Researcher: The starting design is a nanobody against the flagellar protein FliL from Clostridium ljungdahlii.

Target: MNLADEGGNRYLKVAVYLGFNDKKLTSELTAKKPIVTDAVIQILRTKKAADISAKNMNNIKLEIIQKINPMLEKGQLNNVYFTDIIIQ

Starting design: DVQLVESGGGLVQAGGSLRLSCAASGFTFSSYAMYWGRQAPGKGREWVSGISADGKYTAYASSVKGRFTISRDNAKNTLYLQMNNLKPEDTALYYCVKDRLPPPPGYLPLFAEDYWGQGTQVTVSS

Computed backbone of the complex, before any changes:
């Protein structure tokens, strides 16, 4: 996805996982994958390449959790994981 | 082998309706959440709708909520998308999508490899 850097020339590749403890949330989250994926993309699209750092990633994870948890009826997320981070 | 065969696409005027079907084979359909995705010309793939394995939970992208209805018939191994009040921006190749594995306990991969069918074209004229 393209990042918010001036000129639109920075691109992010990342694997994202939503973490939770409550088994009841599994069915709801899998069905809601389209809306939770859109929410994550919207948040990441607002970031500049400089914002994607180990120090700032916890703030981005918290933002994602705060955006998604109100959408959920059967439980709450307890973490977000980023892997395979590549900025081009 | 997993096979997902979409049908029901076509040319329709704005405001019209179409019903897409996806015939699934090669896996236990009732054990997997299923999705519809789409790709408009010159754009990336976009998730449209999802439904849980038992059909109890559904979800929609904001752009289609209130106009599209996802459903499934687990006895017929078929996924459906009822599309009403179609708009030109709904023009896309529509894909039936299966999770690679049954939902794992404790996490949801958002951009994991999933099985995508060949797609059925929907063209909405103004």
């Amino acid at each position: 996805m393209n990042l918010a850097d001036e000129g639109g020339n920075r691109y992010l590749k990342v694997a994202v996982y939503l973490g939770f403890n409550d088994k009841k949330l599994t069915s709801e989250l899998t069905a809601k994958k389209p809306i939770v994926t859109d929410a994550v993309i919207q948040i990441l699209r607002t970031k500049k390449a400089a914002d994607i750092s180990a120090k700032n990633m916890n703030n981005i994870k918290l933002e994602i959790i705060q955006k998604i948890n109100p959408m959920l009826e059967k439980g709450q997320l307890n973490n977000v994981y980023f892997t395979d981070i590549i900025i081009q | 082998d997993v096979q997902l065969v979409e049908s029901g696409g076509g040319l329709v005027q704005a405001g019209g309706s179409l019903r897409l079907s996806c015939a699934a084979s090669g896996f236990t359909f009732s054990s997997y959440a299923m999705y519809w995705g789409r790709q408009a010309p010159g754009k990336g793939r976009e998730w449209v709708s999802g439904i849980s394995a038992d059909g109890k939970y559904t979800a929609y992208a904001s752009s289609v909520k209130g106009r599209f209805t996802i459903s499934r018939d687990n006895a017929k191994n078929t996924l459906y998308l009822q599309m009403n009040n179609l708009k030109p921006e709904d023009t896309a190749l529509y894909y039936c999508v299966k999770d690679r594995l049954p939902p794992p306990p404790g996490y949801l991969p958002l951009f994991a490899e999933d099985y995508w069918g060949q797609g059925t074209q929907v063209t909405v004229s103004s």

How does it sit?

Modeller: Structures and outcomes here are all computed, not measured. Numbering runs sequentially along each chain. The binder's CDR3 lies along a target strand, where G106, L108 and L110 form backbone hydrogen bonds with target F20, L18 and V16, respectively. L108, L110 and F111 set their side chains between that strand and the neighbouring helical region. There, binder Y35 and W47 meet target K33 and P34, while binder D99 and D114 form salt bridges with K33. CDR2 adds contacts through Y57 and A59.

Researcher: For the first step, is the G50D variant a weaker or stronger partner for the target?

Modeller: Much weaker, the prediction suggests. G50 in CDR2 only grazes target A31 and P34, and with aspartate the binder has no reliable placement. There may be little room for a charged side chain here.

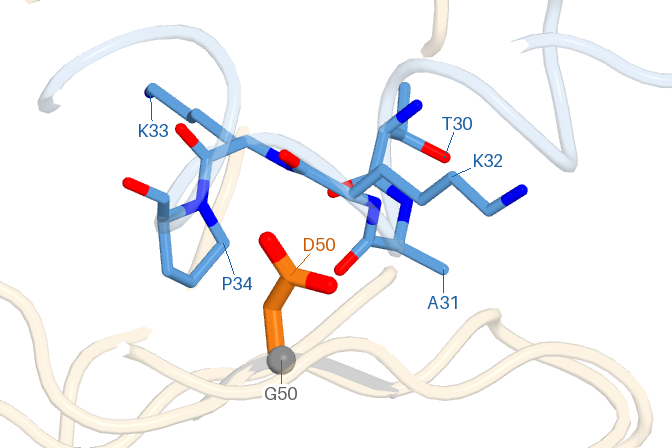
G50D is overlaid on the earlier pose, with the old residue gray, the new one orange and target T30 to P34 blue. Throughout, dashed lines are the polar contacts of just the one model drawn; a bond that most other predictions lack is treated as absent in the text.

Researcher: Would Y35L bind more weakly than the parent sequence, or more strongly?

Modeller: More weakly, by prediction. Y35 in CDR1 hydrogen-bonds to the backbone of target T30 and rests against T30, K33 and P34. The variant's pose is uncertain, but leucine lacks both the ring and the hydroxyl, which probably matters.

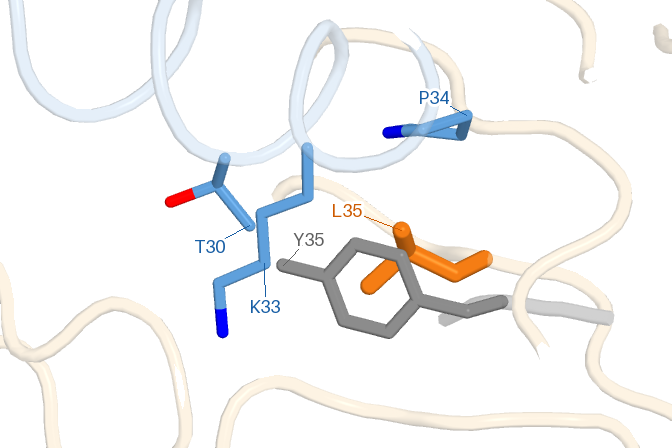
Y35L is shown with target T30, K33 and P34.

Researcher: How would you characterise the impact of P105D on the bound state?

Modeller: The modelled bound state is about as stable as before. P105 in CDR3 has no lasting target contact, whereas aspartate forms a salt bridge with target K23. Elsewhere, binder W47 gains target I35, and Y35 loses its packing against target T30. These changes may cancel, or the bridge may just repay the cost of shedding water. The starting design remains the parent sequence.

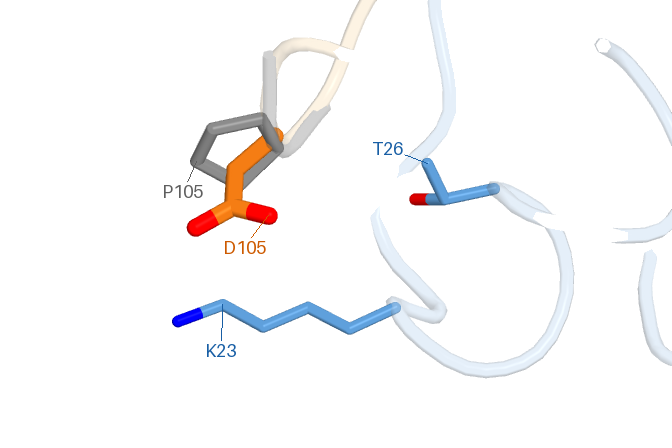
P105D is shown with target K23 and T26.

Researcher: If P103D went into the binder, would the complex be more or less stable?

Modeller: Less stable, as computed. P103 in CDR3 leans on target T30, while aspartate meets T26 instead. The nonpolar proline ring may suit the threonine's methyl group better, and may also help shape the loop.

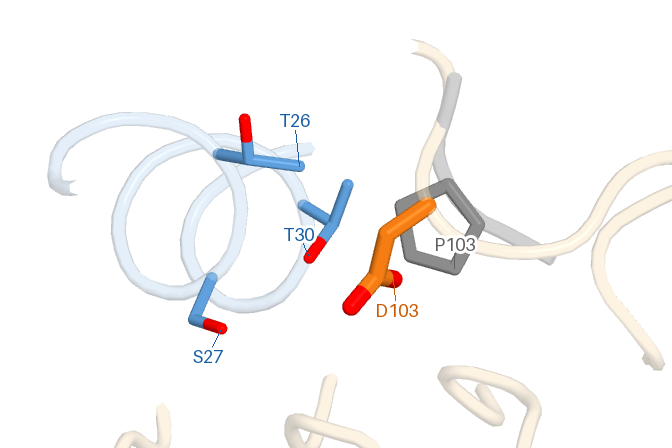
P103D is shown with target T26, S27 and T30.

Researcher: Tell me whether P109L gains or loses affinity for the target.

Modeller: It gains predicted affinity and becomes the parent sequence. Both residues contact target Y17 from the stretch of CDR3 that pairs with the strand. Leucine may cover the aromatic ring better, or let the backbone extend more comfortably than proline does.

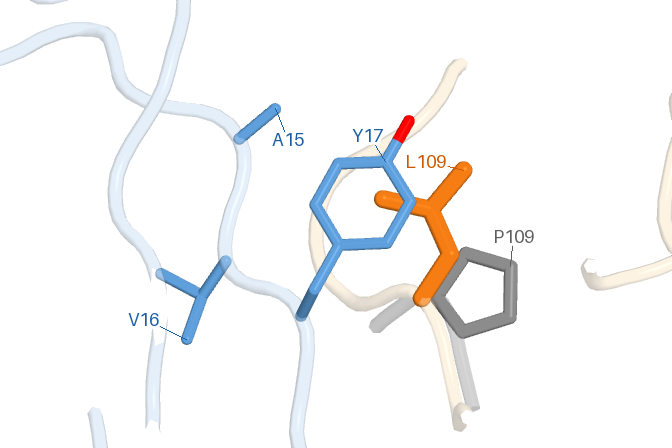
P109L is shown with target A15, V16 and Y17.

Researcher: Is the S52F variant a weaker or stronger partner?

Modeller: Far weaker, it appears from the prediction. S52 in CDR2 touches target S27, and phenylalanine reaches T30 too. Binder Y57 and A59 gain target A31, but binder A33 and Y35 lose their packing against T30, and W47 loses target T37. The bulky ring seems to displace its neighbours from the helix.

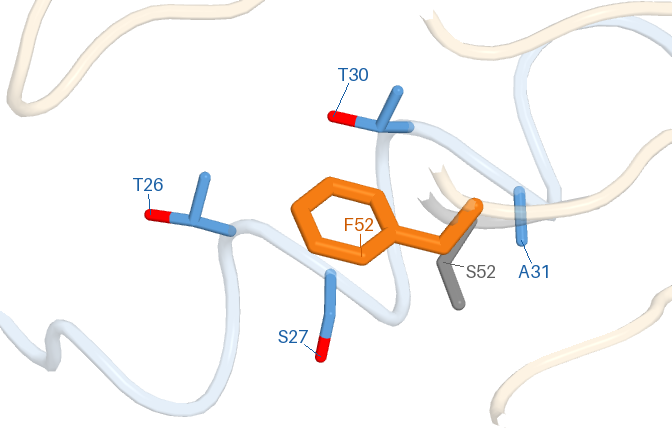
S52F is shown with target T26, S27, T30 and A31.

Researcher: Would Y57W bind more weakly or more strongly than the parent sequence?

Modeller: More strongly is the prediction, so this replacement is kept alongside P109L. The CDR2 tyrosine lies against target S27, E28 and K74. Tryptophan retains them and adds K32 and E73, suggesting that its broader ring better spans the space between helix and loop.

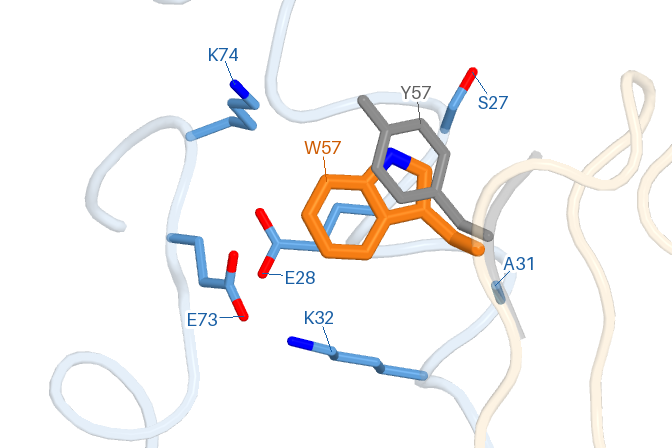
Y57W is shown with target S27, E28, K32, E73 and K74.

Researcher: What impact does G106A have on the bound state?

Modeller: It is predicted to be greatly destabilised. G106 in CDR3 bonds backbone to backbone with target F20, and the alanine variant cannot be placed with confidence. The loop may need a conformation that glycine adopts most easily.

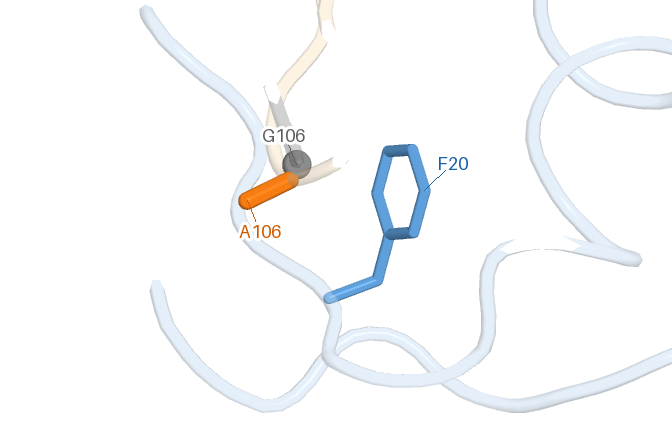
G106A is shown with target F20.

Researcher: With L110D in the binder, would the complex be more or less stable?

Modeller: Much less stable, as modelled. Besides its backbone bond to target V16, this CDR3 leucine nestles among V16, L18, K33, V36 and V40. No dependable pose emerges for aspartate, probably because burying a charge in such a hydrophobic patch is costly.

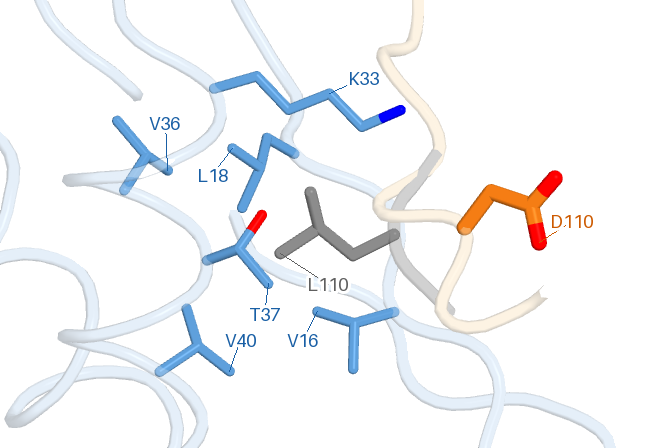
L110D is shown with target V16, L18, K33, V36 and V40.

Researcher: Does L109Y gain or lose affinity?

Modeller: It loses predicted affinity, so leucine stays. Tyrosine still meets target Y17, but binder Y107 no longer does. The larger ring may crowd out a neighbour with which leucine can share that surface.

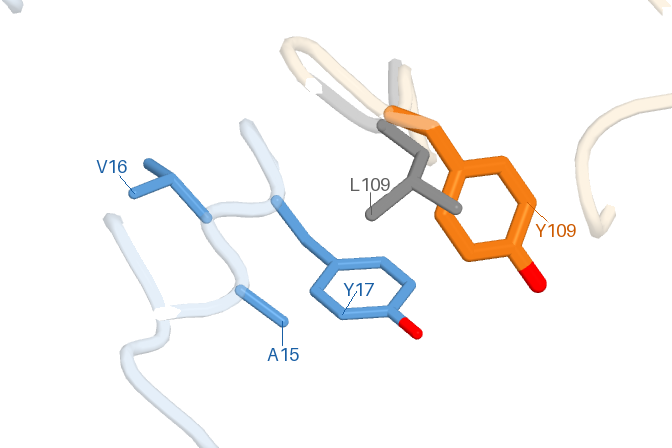
L109Y is shown with target A15, V16 and Y17.

Researcher: Is the G106Y variant a weaker or stronger partner?

Modeller: Weaker, according to the prediction. Tyrosine keeps the backbone bond to target F20 and adds contacts with N21 and K23, while binder P105 gains a backbone hydrogen bond to target T26. However, binder Y107 loses target G19 and Y81, and W47 loses target T37. Alanine fares worse than tyrosine, so a backbone preference for glycine seems a better explanation than size alone.

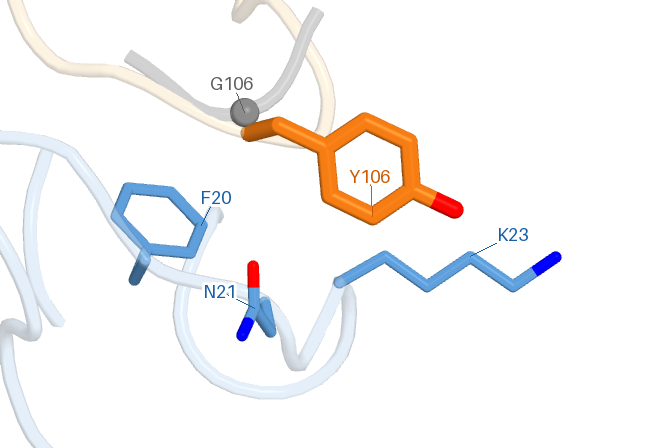
G106Y is shown with target F20, N21 and K23.

Researcher: Would P104S bind more weakly than the parent sequence, or more strongly?

Modeller: It is expected to bind more strongly, and joins P109L and Y57W in the parent sequence. P104 in CDR3 contacts target Y17, whereas serine only brushes F20 and T26. Binder Y107 also loses target G19 and Y81, and W47 loses target T37. The contacts do not explain this gain, though removing proline might relax the loop.

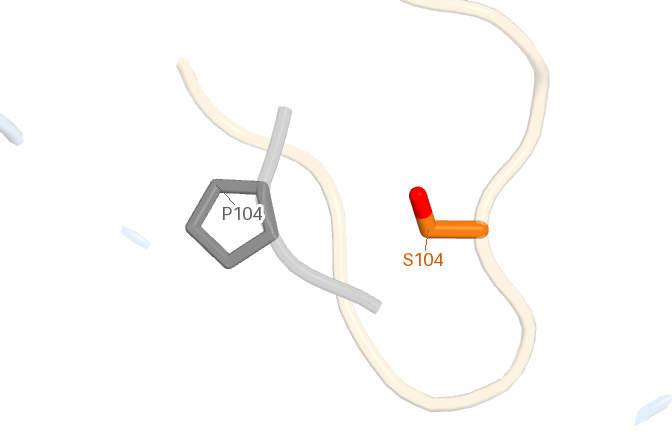
P104S is shown with the old binder overlaid on the new pose.

Researcher: How would you characterise the effect of Y35E on the bound state?

Modeller: The computed bound state is strongly destabilised. Glutamate gives up tyrosine's hydrogen bond to target T30 and its packing against K33 and P34, merely skimming K33 and T37. Binder W47 shifts from target P34 to T37, D38 and I41, while binder A33 and S52 lose their helix contacts. Together with Y35L, this step suggests that tyrosine helps hold the binder in position.

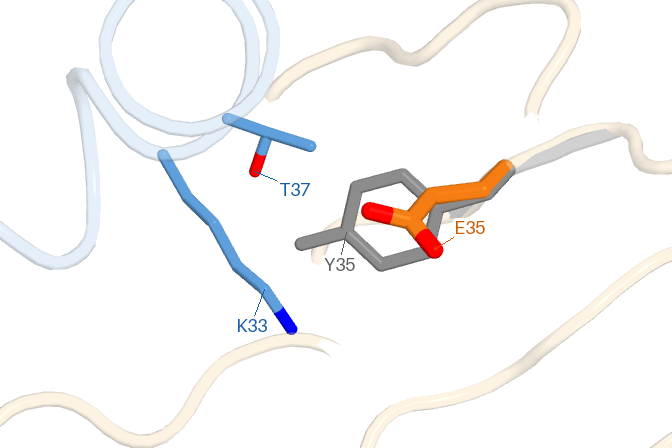
Y35E is shown with target K33 and T37, with the old binder overlaid on the new pose.

Researcher: If A33I went into the binder, would the complex be more or less stable?

Modeller: Far less stable, by prediction. Binder A33 in CDR1 sits against target T30, and the isoleucine variant has no trustworthy pose. A branched side chain probably overfills a space suited to a methyl group.

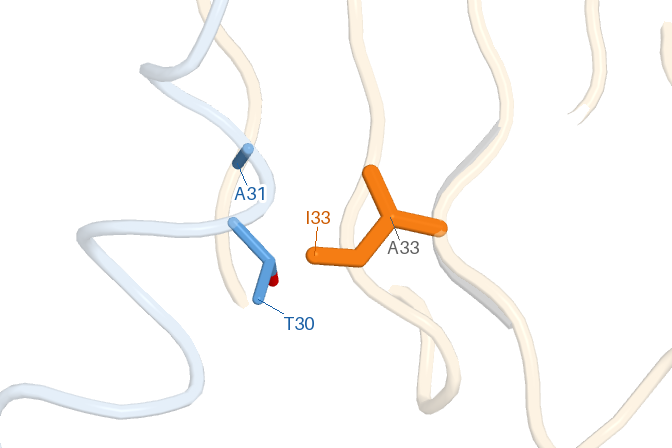
A33I is overlaid on the earlier pose, beside target T30 and A31.

Researcher: Tell me whether D54N gains or loses affinity.

Modeller: It loses a great deal of predicted affinity. D54 in CDR2 scarcely reaches target S27, and asparagine makes no consistent contact. Yet the interface shifts: binder A33 loses target T30, and Y35 loses both its bond to T30 and its contact with K33. Binder W47 gains target D38 and I41, and S52 gains target P34. The aspartate's own contacts do not account for this, though its charge may help position CDR2.

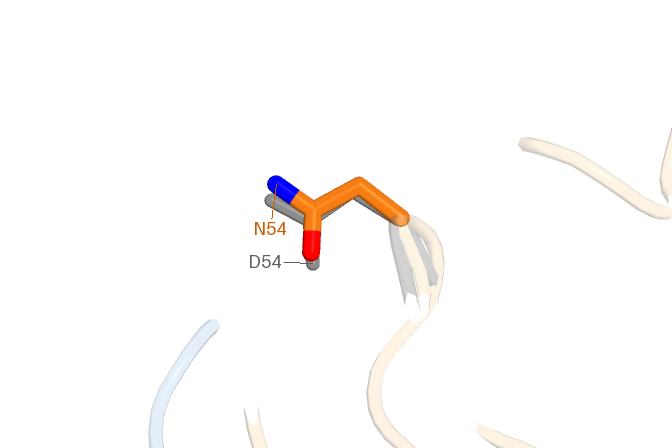
D54N is shown with the old binder overlaid on the new pose.

Researcher: Is the S52H variant a weaker or stronger partner?

Modeller: Much weaker, as modelled. Histidine keeps serine's contact with target S27 and adds a hydrogen bond to it, but binder P103 loses target T30. As with phenylalanine, a ring here seems to cost more nearby than it gains locally.

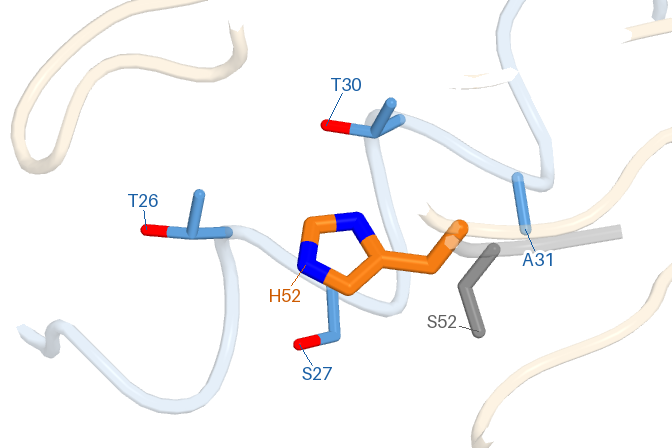
S52H is shown with target T26, S27, T30 and A31.

Researcher: Which design is best overall?

Modeller: Y57W/P104S/P109L, which has a confidently modelled interface and is predicted to bind far better than the starting design.

Final design: DVQLVESGGGLVQAGGSLRLSCAASGFTFSSYAMYWGRQAPGKGREWVSGISADGKWTAYASSVKGRFTISRDNAKNTLYLQMNNLKPEDTALYYCVKDRLPPSPGYLLLFAEDYWGQGTQVTVSS

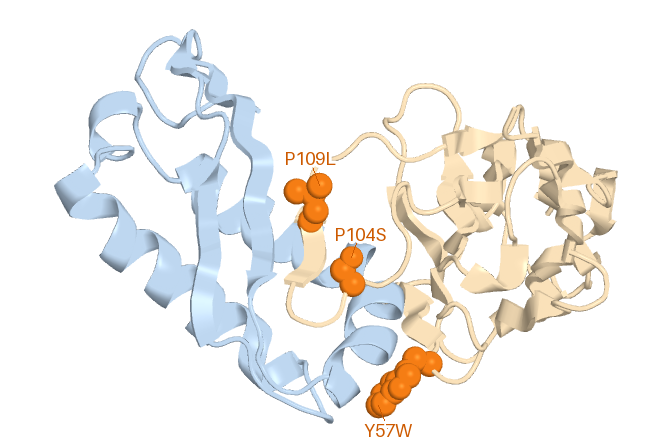
The final complex shows the target in pale blue and the binder in pale orange, with the Y57W/P104S/P109L side chains as orange spheres.

Researcher: What does this target want from a binder?

Modeller: The predictions favour a CDR3 that pairs its backbone with target V16, L18 and F20, with glycine at binder position 106 and hydrophobic L108, L110 and F111 between strand and helix. Leucine at 109 suits target Y17, and tryptophan at 57 spans from the helix to target E73 and K74. Around target T30, they favour binder Y35, a small A33 and P103. Binder D99 and D114 pair with target K33, although no replacement tests them. Serine at binder position 104 and aspartate at 54 are preferred for reasons the contacts leave unclear.

In the binder, the predictions argue against bulk at 33 or 52, tyrosine at 109, an acidic side chain at 35, 50, 103 or 110, and replacing G106. An added contact is not enough in itself, particularly when neighbouring residues lose their hold on target T30.